# Substitutions in a nanobody against a DUF2283 protein

The target is a DUF2283 domain-containing protein from Methanosarcina.

Target sequence: MQKGDRKQMSDFKREINLWNYDAETDILFFRDNRIKYHSSILLGDLIVELDETETPMGMELLNASVNFRISKTVLRNIKKISAEVDISKEEIKVKMKIFVISRNARIEKVSTAFGINDINLQPVQTAMVY

Starting nanobody, numbered sequentially along its chain: QVQLVETGGGLVQPGGSLRLSCTASGFTLSRHLMYWVRQAPGKGLEWLSGITPSGRAISYARSVKGRFTISRDNAKNTLYLQMNSLQPDDTAVYFCVKAGTYYRIGSEDDYWGQGTQVTVSS

Modelled complex:
């Protein structure tokens, strides 16, 4: 007679444990490195990495300095990363947040992406936190 | 002008190895999802392997996992496919593909090279 104790808001929570910003390419990469990468979906400058069950497990953001409207130097020192990927029957929505320190102030930057789920990915909500 | 040029195909004996190269011009290869596809005679297209812009996420089709290795050299703007333990069923035209900037891999805005023939025969 246990009550179900299901996490609200997300089907999966991933702990980001590997990230990298490459200033030469301006690509921000992050993932839960305990989960094996299988495939990707592209949403403009944002790439969602999927595991073998097609559940999000990581991300790459191209043109990261442009998308976050922040300098490459500040991107080298990200303090927190979070992302939410919402795959529904009809669409895919992504919200990505970073927290950085610039001129001794905490700054939050957000990037979003949107697409159509026309390849029938299974509906799932995934949160990723560093 | 965007161009993908595959090289390194040829005739090889069963059990042999080849390394395919795909040199890009007109764009920076490392900013795109890149993949290899092949088409055997009289058969459909078979996706083989892909690599993401960061170079940190790589995937393989079951048919080639363990035998083929995708890699790239960003300084040379070149994608590679190392193919080991080749067998006659690996005979095909091999294509390097730049994934489009839209939603899904394999979309209509993918850009394809002209292909290179690999023939595995005794």
């Amino acid at each position: 007679m246990q009550k179900g104790d299901r996490k609200q808001m997300s089907d999966f929570k991933r702990e980001i444990n590997l990230w990298n910003y490459d200033a030469e390419t301006d690509i921000l990469f992050f993932r839960d490195n305990r989960i094996k990468y299988h495939s990707s979906i592209l949403l403009g400058d944002l790439i969602v990495e999927l595991d073998e069950t097609e559940t999000p497990m990581g991300m790459e953001l191209l043109n990261a300095s442009v998308n976050f409207r922040i300098s490459k130097t500040v991107l080298r020192n990200i303090k927190k990363i979070s992302a939410e990927v919402d795959i529904s029957k009809e669409e895919i929505k992504v919200k990505m947040k970073i927290f950085v320190i610039s001129r001794n102030a905490r700054i939050e930057k957000v990037s979003t992406a949107f697409g159509i789920n026309d390849i029938n990915l299974q509906p799932v909500q995934t949160a990723m936190v560093y | 002008q965007v161009q993908l040029v595959e090289t390194g195909g040829g005739l090889v004996q069963p059990g042999g190895s080849l390394r395919l190269s795909c040199t890009a011009s007109g764009f920076t290869l490392s900013r795109h999802l890149m993949y290899w596809v092949r088409q055997a005679p009289g058969k459909g297209l078979e996706w083989l392997s892909g690599i993401t812009p960061s170079g940190r996420a790589i995937s393989y089709a079951r048919s080639v996992k363990g035998r083929f290795t995708i890699s790239r050299d960003n300084a040379k703007n070149t994608l590679y496919l190392q193919m080991n333990s080749l067998q006659p069923d690996d005979t095909a035209v091999y294509f390097c593909v730049k994934a489009g900037t839209y939603y899904r891999i394999g979309s209509e805005d993918d850009y394809w090279g002209q292909g290179t023939q690999v023939t595995v025969s005794s």

Every structure and binding verdict here comes from computation, not measurement.

## Candidate 1: threonine 52 to proline, alanine 99 to valine

Would you expect these substitutions to loosen the nanobody's hold on the target?

Prediction: Yes, it loosens greatly. In the binder's CDR2 loop, Thr52 packs against target Glu60 and hydrogen-bonds to it, while Ala99 in CDR3 has no steady contact. Proline lacks threonine's hydroxyl, but the variant cannot be placed reliably, and neither substitution can be blamed alone.

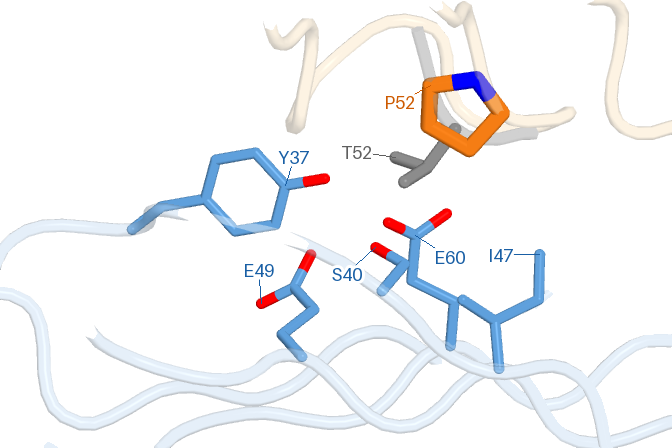
Threonine 52 to proline near target Glu49 and Glu60, with the old side chain gray, the new orange and target residues blue. Dashes in these pictures mark polar contacts in a single prediction; the discussion ignores those that don't recur across predictions.

## Candidate 2: proline 53 to glycine

By your best estimate, does glycine in CDR2 strengthen, weaken or preserve binding?

Prediction: It weakens binding sharply. Binder Pro53 rests against the hydrophobic target residues Ile47 and Leu62. No dependable pose emerges with glycine, which plausibly sacrifices both that packing and the loop's rigidity.

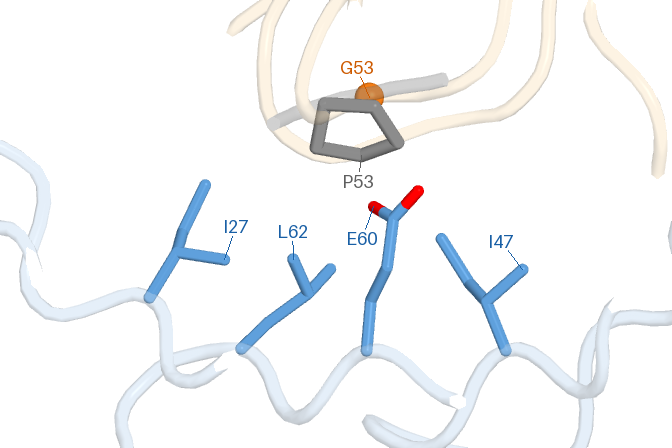
Proline 53 to glycine, beside target Ile47 and Leu62.

## Candidate 3: proline 53 to tyrosine

Would you expect tyrosine here to destabilise the complex?

Prediction: Yes, the complex is likely much less stable. A large aromatic ring may not fit where proline meets target Ile47 and Leu62, though the variant's position is too uncertain to tell.

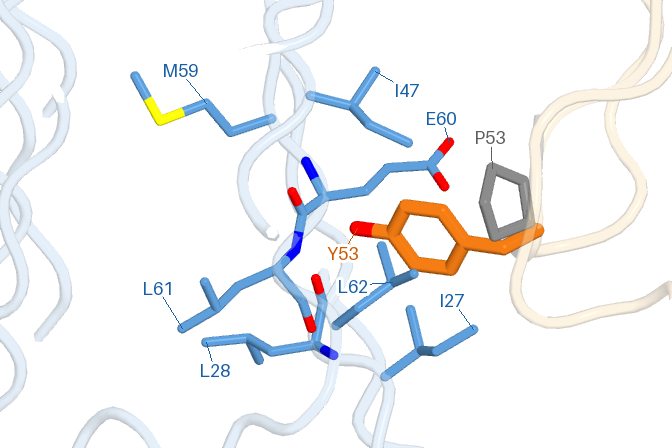
Proline 53 to tyrosine, overlaid on the earlier design's pose near target Ile47, Glu60 and Leu62.

## Candidate 4: proline 53 to alanine

Would a small alanine loosen the binder's hold?

Prediction: Yes, by a wide margin. The variant has no trustworthy placement. A methyl group apparently cannot stand in for proline's ring against target Ile47 and Leu62.

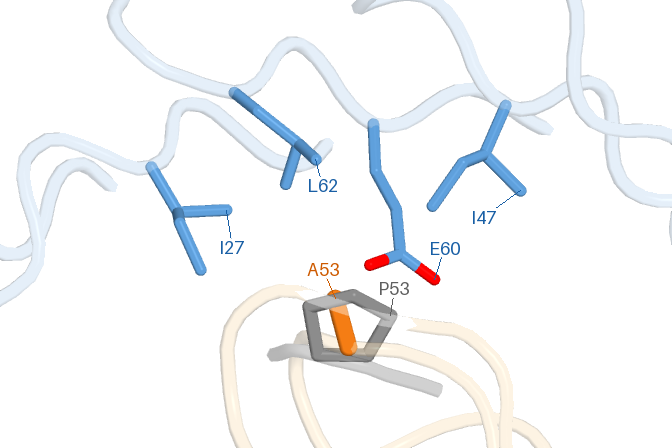
Proline 53 to alanine, with target Ile27, Ile47 and Leu62.

## Candidate 5: proline 53 to leucine

Does leucine here strengthen, weaken or preserve binding?

Prediction: It weakens binding severely. Again the new contacts cannot be established. Leucine is hydrophobic like target Ile47 and Leu62, so proline's shape or backbone constraint probably matters too. The starting nanobody remains the working design.

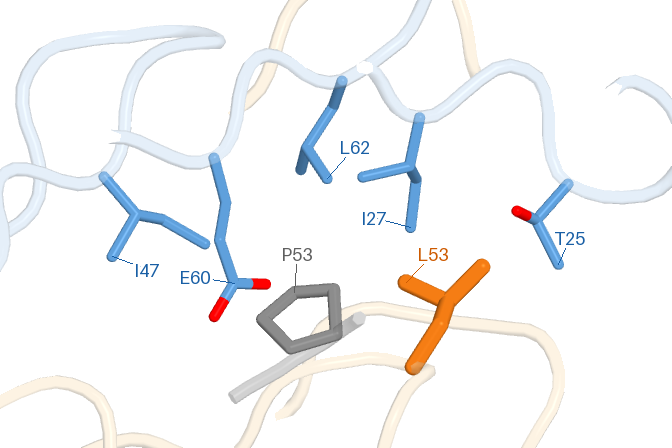
Proline 53 to leucine, near target Ile27, Ile47 and Leu62.

## Candidate 6: arginine 56 to tyrosine, alanine 57 to glycine

Would you expect this CDR2 pair to destabilise the complex?

Prediction: No, the complex is likely far more stable. Binder Tyr56 keeps arginine's packing against target Asn20 and Phe29 and its backbone hydrogen bond to target Arg31, and also reaches target Leu18. An aromatic ring may suit this partly hydrophobic surface.

Binder Ala57 lies against target Tyr37 and Glu49, which Gly57 only grazes. The two effects cannot be separated, and both substitutions enter the working design.

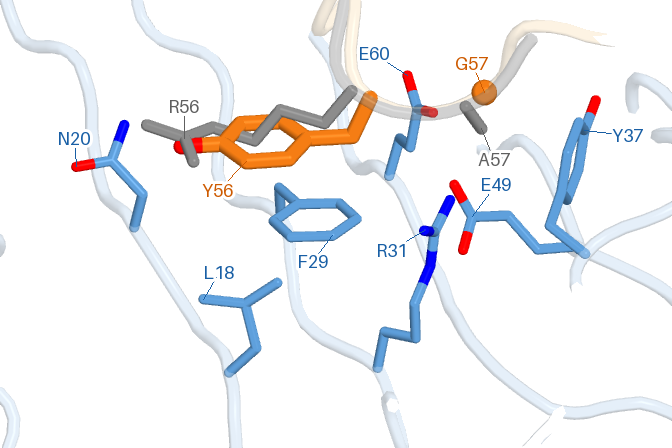
Arginine 56 to tyrosine and alanine 57 to glycine, with target Leu18, Asn20, Phe29 and Tyr37.

## Candidate 7: serine 54 to asparagine

Would this polar exchange in CDR2 loosen the hold?

Prediction: Yes, drastically. Binder Ser54 nestles against target Phe29 and Glu60, hydrogen-bonding to the glutamate through both backbone and side chain. Asparagine may be too long for that arrangement, but there is no reliable pose to check. Serine stays.

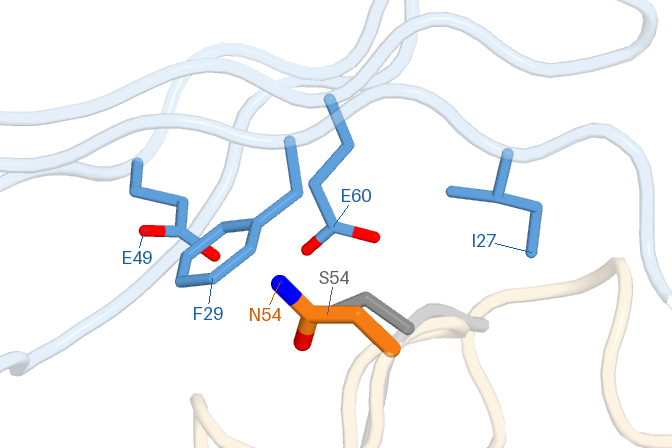
Serine 54 to asparagine, beside target Phe29 and Glu60.

## Candidate 8: threonine 101 to arginine

What is your estimate: does this CDR3 substitution strengthen, weaken or preserve binding?

Prediction: It strengthens binding. Binder Thr101 only brushes target Leu42. Arg101 forms a backbone-to-backbone hydrogen bond with that leucine, leans on target Ile41 and makes a salt bridge with target Asp118. Its length and positive charge probably let it engage the acidic side chain. Arg101 joins the working design.

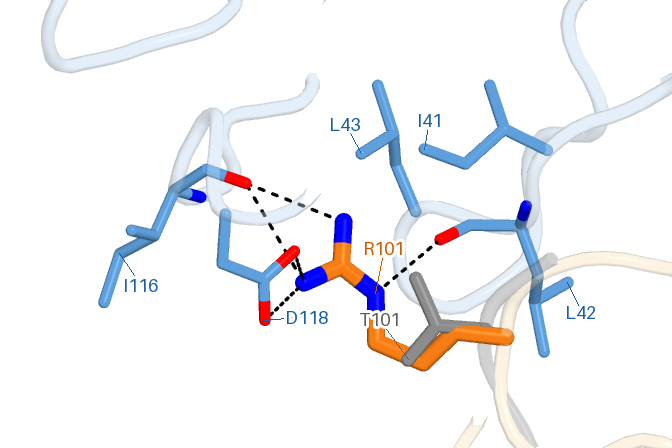
Threonine 101 to arginine, with target Ile41, Leu42 and Asp118.

## Candidate 9: tyrosine 56 to valine, tyrosine 102 to phenylalanine

Would replacing these CDR2 and CDR3 tyrosines destabilise the complex?

Prediction: Yes, likely by a large amount. Binder Val56 touches target Phe29 and Arg31 but gives up Leu18, Asn20 and the backbone hydrogen bond. Binder Phe102 keeps tyrosine's packing against target Ser39, Ser40, Ile41 and Ile119, but has no hydroxyl to bond with Glu54. Binder Thr52 also loses its packing against target Glu60. This candidate cannot apportion the loss, and both tyrosines stay.

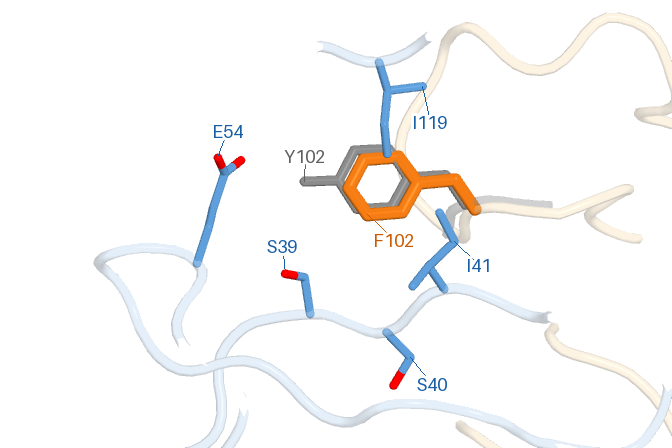
Tyrosine 102 to phenylalanine, near target Ile41, Glu54 and Ile119.

## Candidate 10: arginine 101 to leucine

Would you expect leucine here to loosen the hold?

Prediction: Yes, it loosens. The salt bridge to target Asp118, the packing against Ile41 and the backbone bond with Leu42 give way to a glancing contact with Leu42. Binder Leu33 and Tyr102 lose some packing too. Hydrophobic bulk seems a poor replacement for arginine's reach and charge, and Arg101 is retained.

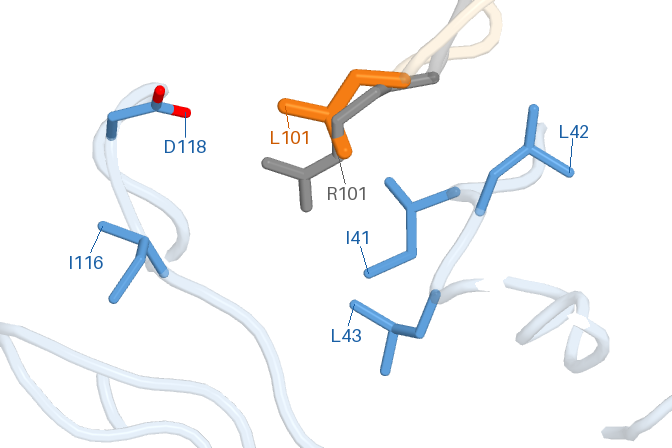
Arginine 101 to leucine, beside target Ile41, Leu42 and Asp118.

## Candidate 11: arginine 104 to phenylalanine

Does a ring at this CDR3 position strengthen, weaken or preserve binding?

Prediction: It weakens binding, by this estimate. Binder Arg104 hydrogen-bonds to the backbone and side chain of target His38, whereas phenylalanine, with no side-chain donor, simply rests on target Ser39. Binder Tyr103 also loses contact with target Tyr37, and binder Tyr102 with target Ser40. This site appears to prefer a polar residue, and arginine stays.

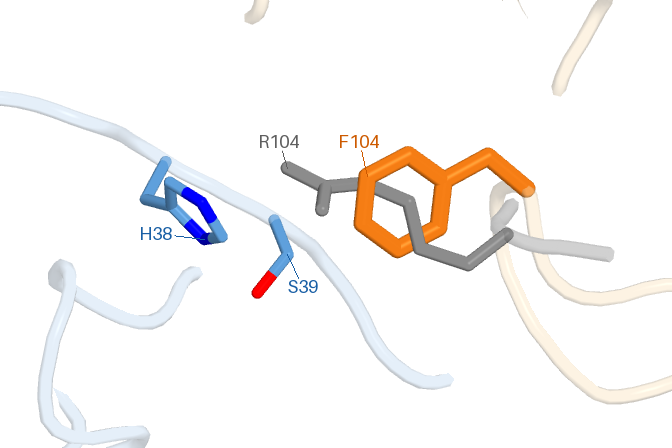
Arginine 104 to phenylalanine, with target His38 and Ser39.

## Candidate 12: serine 54 to phenylalanine

Would you expect this larger CDR2 residue to destabilise the complex?

Prediction: Yes, the complex is likely strongly destabilised. Binder Phe54 adds packing against target Asn20, Asp22 and Ile27 and keeps the backbone bond to Glu60, but serine's hydroxyl bond is gone. Amid other shifts, binder Tyr102 and Tyr103 lose hydrogen bonds to target Glu54 and Tyr37, respectively. Extra packing apparently cannot repay the polar losses, so the substitution is dropped.

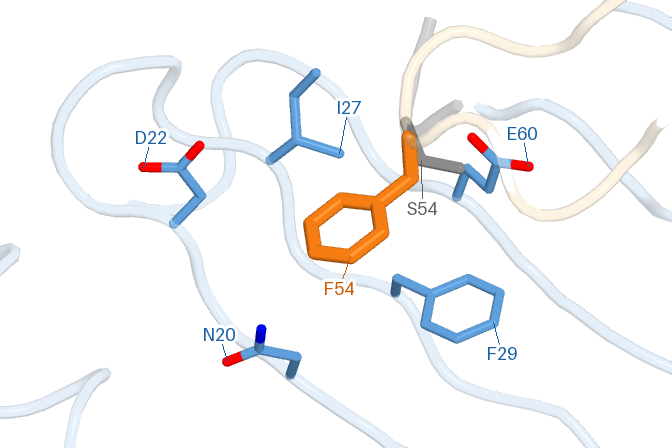
Serine 54 to phenylalanine, among target Asn20, Asp22, Ile27, Phe29 and Glu60.

## Candidate 13: proline 53 to tyrosine

In the current working design, would this substitution loosen the hold?

Prediction: Yes, it loosens greatly. Binder Tyr53 still meets target Ile47 and Leu62, and adds packing and a backbone hydrogen bond to Glu60. However, binder Thr52 loses both its bond and its packing with that glutamate, suggesting that the ring disturbs the loop's fit. Proline stays.

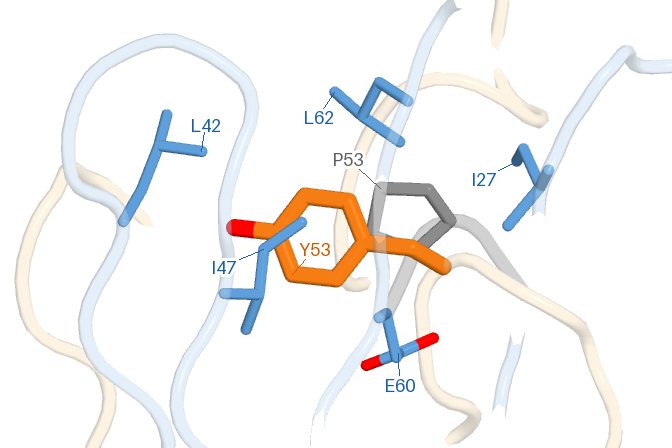
Proline 53 to tyrosine, with target Ile47, Glu60 and Leu62.

## Candidate 14: tyrosine 103 to aspartate

By your estimate, does aspartate in CDR3 strengthen, weaken or preserve binding?

Prediction: It strengthens binding. Binder Asp103 gives up ring packing against target Tyr37 but still hydrogen-bonds to it. It retains the packing against target Ser39 and Ser40 and the backbone pairing with Ser40, and adds a side-chain bond to that serine's backbone.

Binder Arg104 now also settles against target His38 and Ser39, while target Ser40 trades contact with binder Tyr102 for binder Leu33. A short hydrogen-bond acceptor may fit this strand more closely. Asp103 is carried forward.

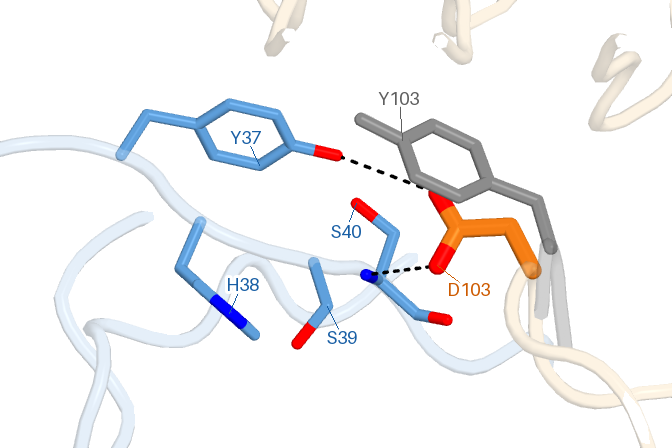
Tyrosine 103 to aspartate, along target Tyr37, His38, Ser39 and Ser40.

## Candidate 15: arginine 31 to tyrosine

Would this substitution in the binder's CDR1 destabilise the complex?

Prediction: No, stability likely stays about the same. Binder Arg31 hydrogen-bonds to target Asn63 and the Thr25 backbone and touches Leu62. Tyrosine instead lies against target Thr25 and Ile27, perhaps an even trade of polar bonds for packing. The working design keeps arginine.

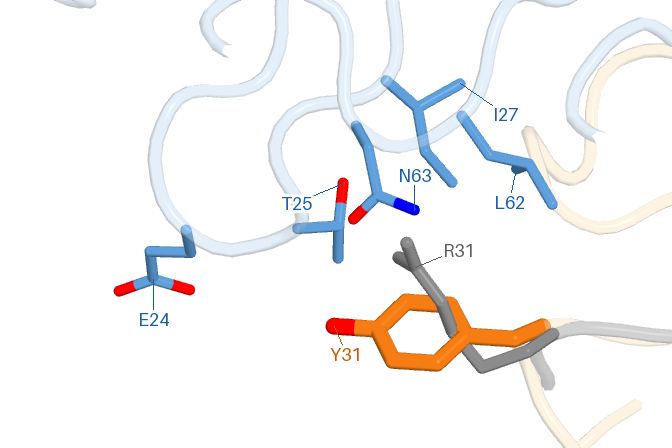
Arginine 31 to tyrosine, near target Thr25, Ile27, Leu62 and Asn63.

## Candidate 16: tyrosine 102 to phenylalanine

Would you expect this substitution alone to loosen the hold?

Prediction: No, the hold is essentially unchanged. Binder Phe102 loses the bond to target Glu54, keeps Ile41 and Ile119, and picks up Ser39 and Ser40. The ring seems to matter more than the hydroxyl. This points to binder Val56 as the likelier problem in candidate 9, although the working design has since changed. Tyr102 remains.

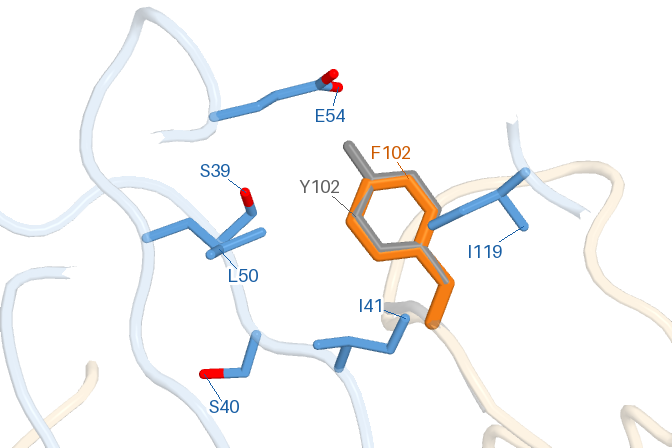
Tyrosine 102 to phenylalanine, with target Ser39, Ser40, Ile41, Glu54 and Ile119.

## Candidate 17: serine 54 to arginine

Does a positive charge here strengthen, weaken or preserve binding?

Prediction: It weakens binding. Binder Arg54 gains a salt bridge with target Asp22 and touches Thr25 and Ile27, but abandons Phe29 and both bonds to Glu60. Binder Pro53 slips off target Leu62, and binder Tyr56 off target Leu18. As with asparagine and phenylalanine, size may be the obstacle. Serine is kept.

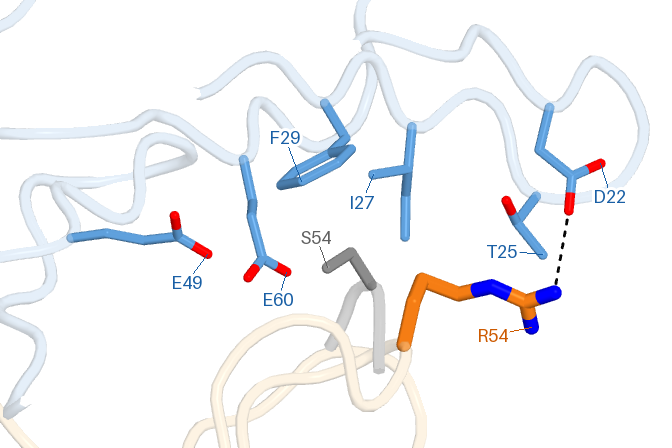
Serine 54 to arginine, among target Asp22, Thr25, Ile27 and Glu60.

## Candidate 18: arginine 104 to histidine

Would you expect histidine here to destabilise the complex?

Prediction: No, stability is likely much the same. Binder His104 loses arginine's hydrogen bonds to target His38 but still sits against His38 and Ser39. Staying in contact with His38, which phenylalanine fails to do, may count for more than those particular bonds. The working design is unchanged.

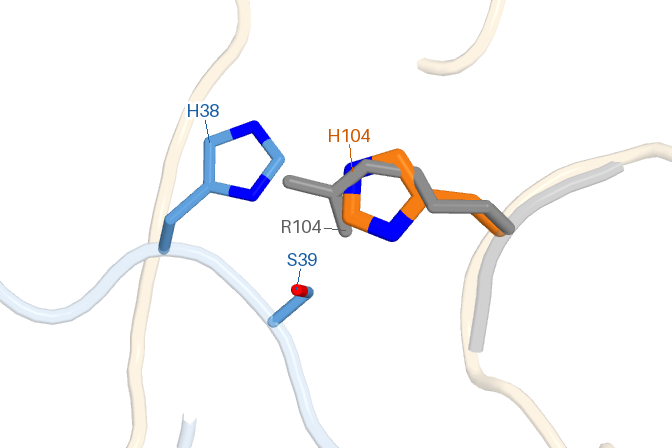
Arginine 104 to histidine, beside target His38 and Ser39.

## What this target wants from a binder

The best design is candidate 14, predicted to bind far better than the start. It combines arginine 56 to tyrosine, alanine 57 to glycine, threonine 101 to arginine and tyrosine 103 to aspartate.

Final sequence: QVQLVETGGGLVQPGGSLRLSCTASGFTLSRHLMYWVRQAPGKGLEWLSGITPSGYGISYARSVKGRFTISRDNAKNTLYLQMNSLQPDDTAVYFCVKAGRYDRIGSEDDYWGQGTQVTVSS

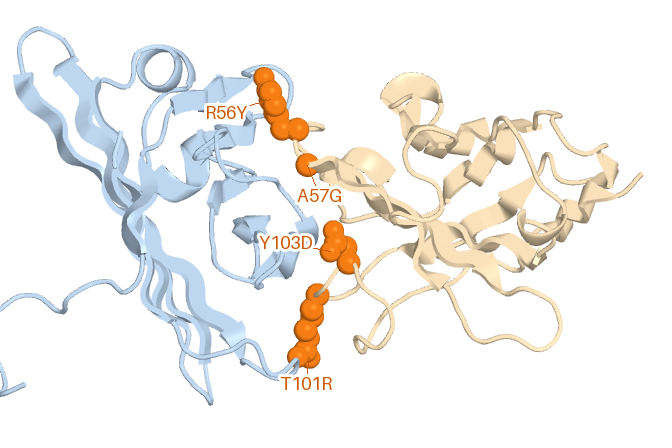
The final complex, with the target pale blue, the binder pale orange and side chains that differ from the start as orange spheres.

In CDR2, the predictions favor small hydroxyl residues at binder positions 52 and 54 to bond with target Glu60, although Thr52 is never varied alone. Between them they favor proline, against target Ile47 and Leu62. Binder Tyr56 and Gly57 are favored as a pair, with the ring spanning target Leu18, Asn20 and Phe29.

In CDR3, they favor arginine at 101 for target Asp118, an aromatic ring at 102 for target Ile41 and Ile119, aspartate at 103 for target Tyr37 and Ser40, and arginine or histidine at 104 for target His38. Binder position 31 accepts arginine or tyrosine.

The predictions argue against replacing binder Pro53, enlarging Ser54, or using leucine at 101, phenylalanine at 104 and probably valine at 56. Above all, they favor preserving the compact CDR2 fit around target Glu60, even where a larger side chain offers new contacts.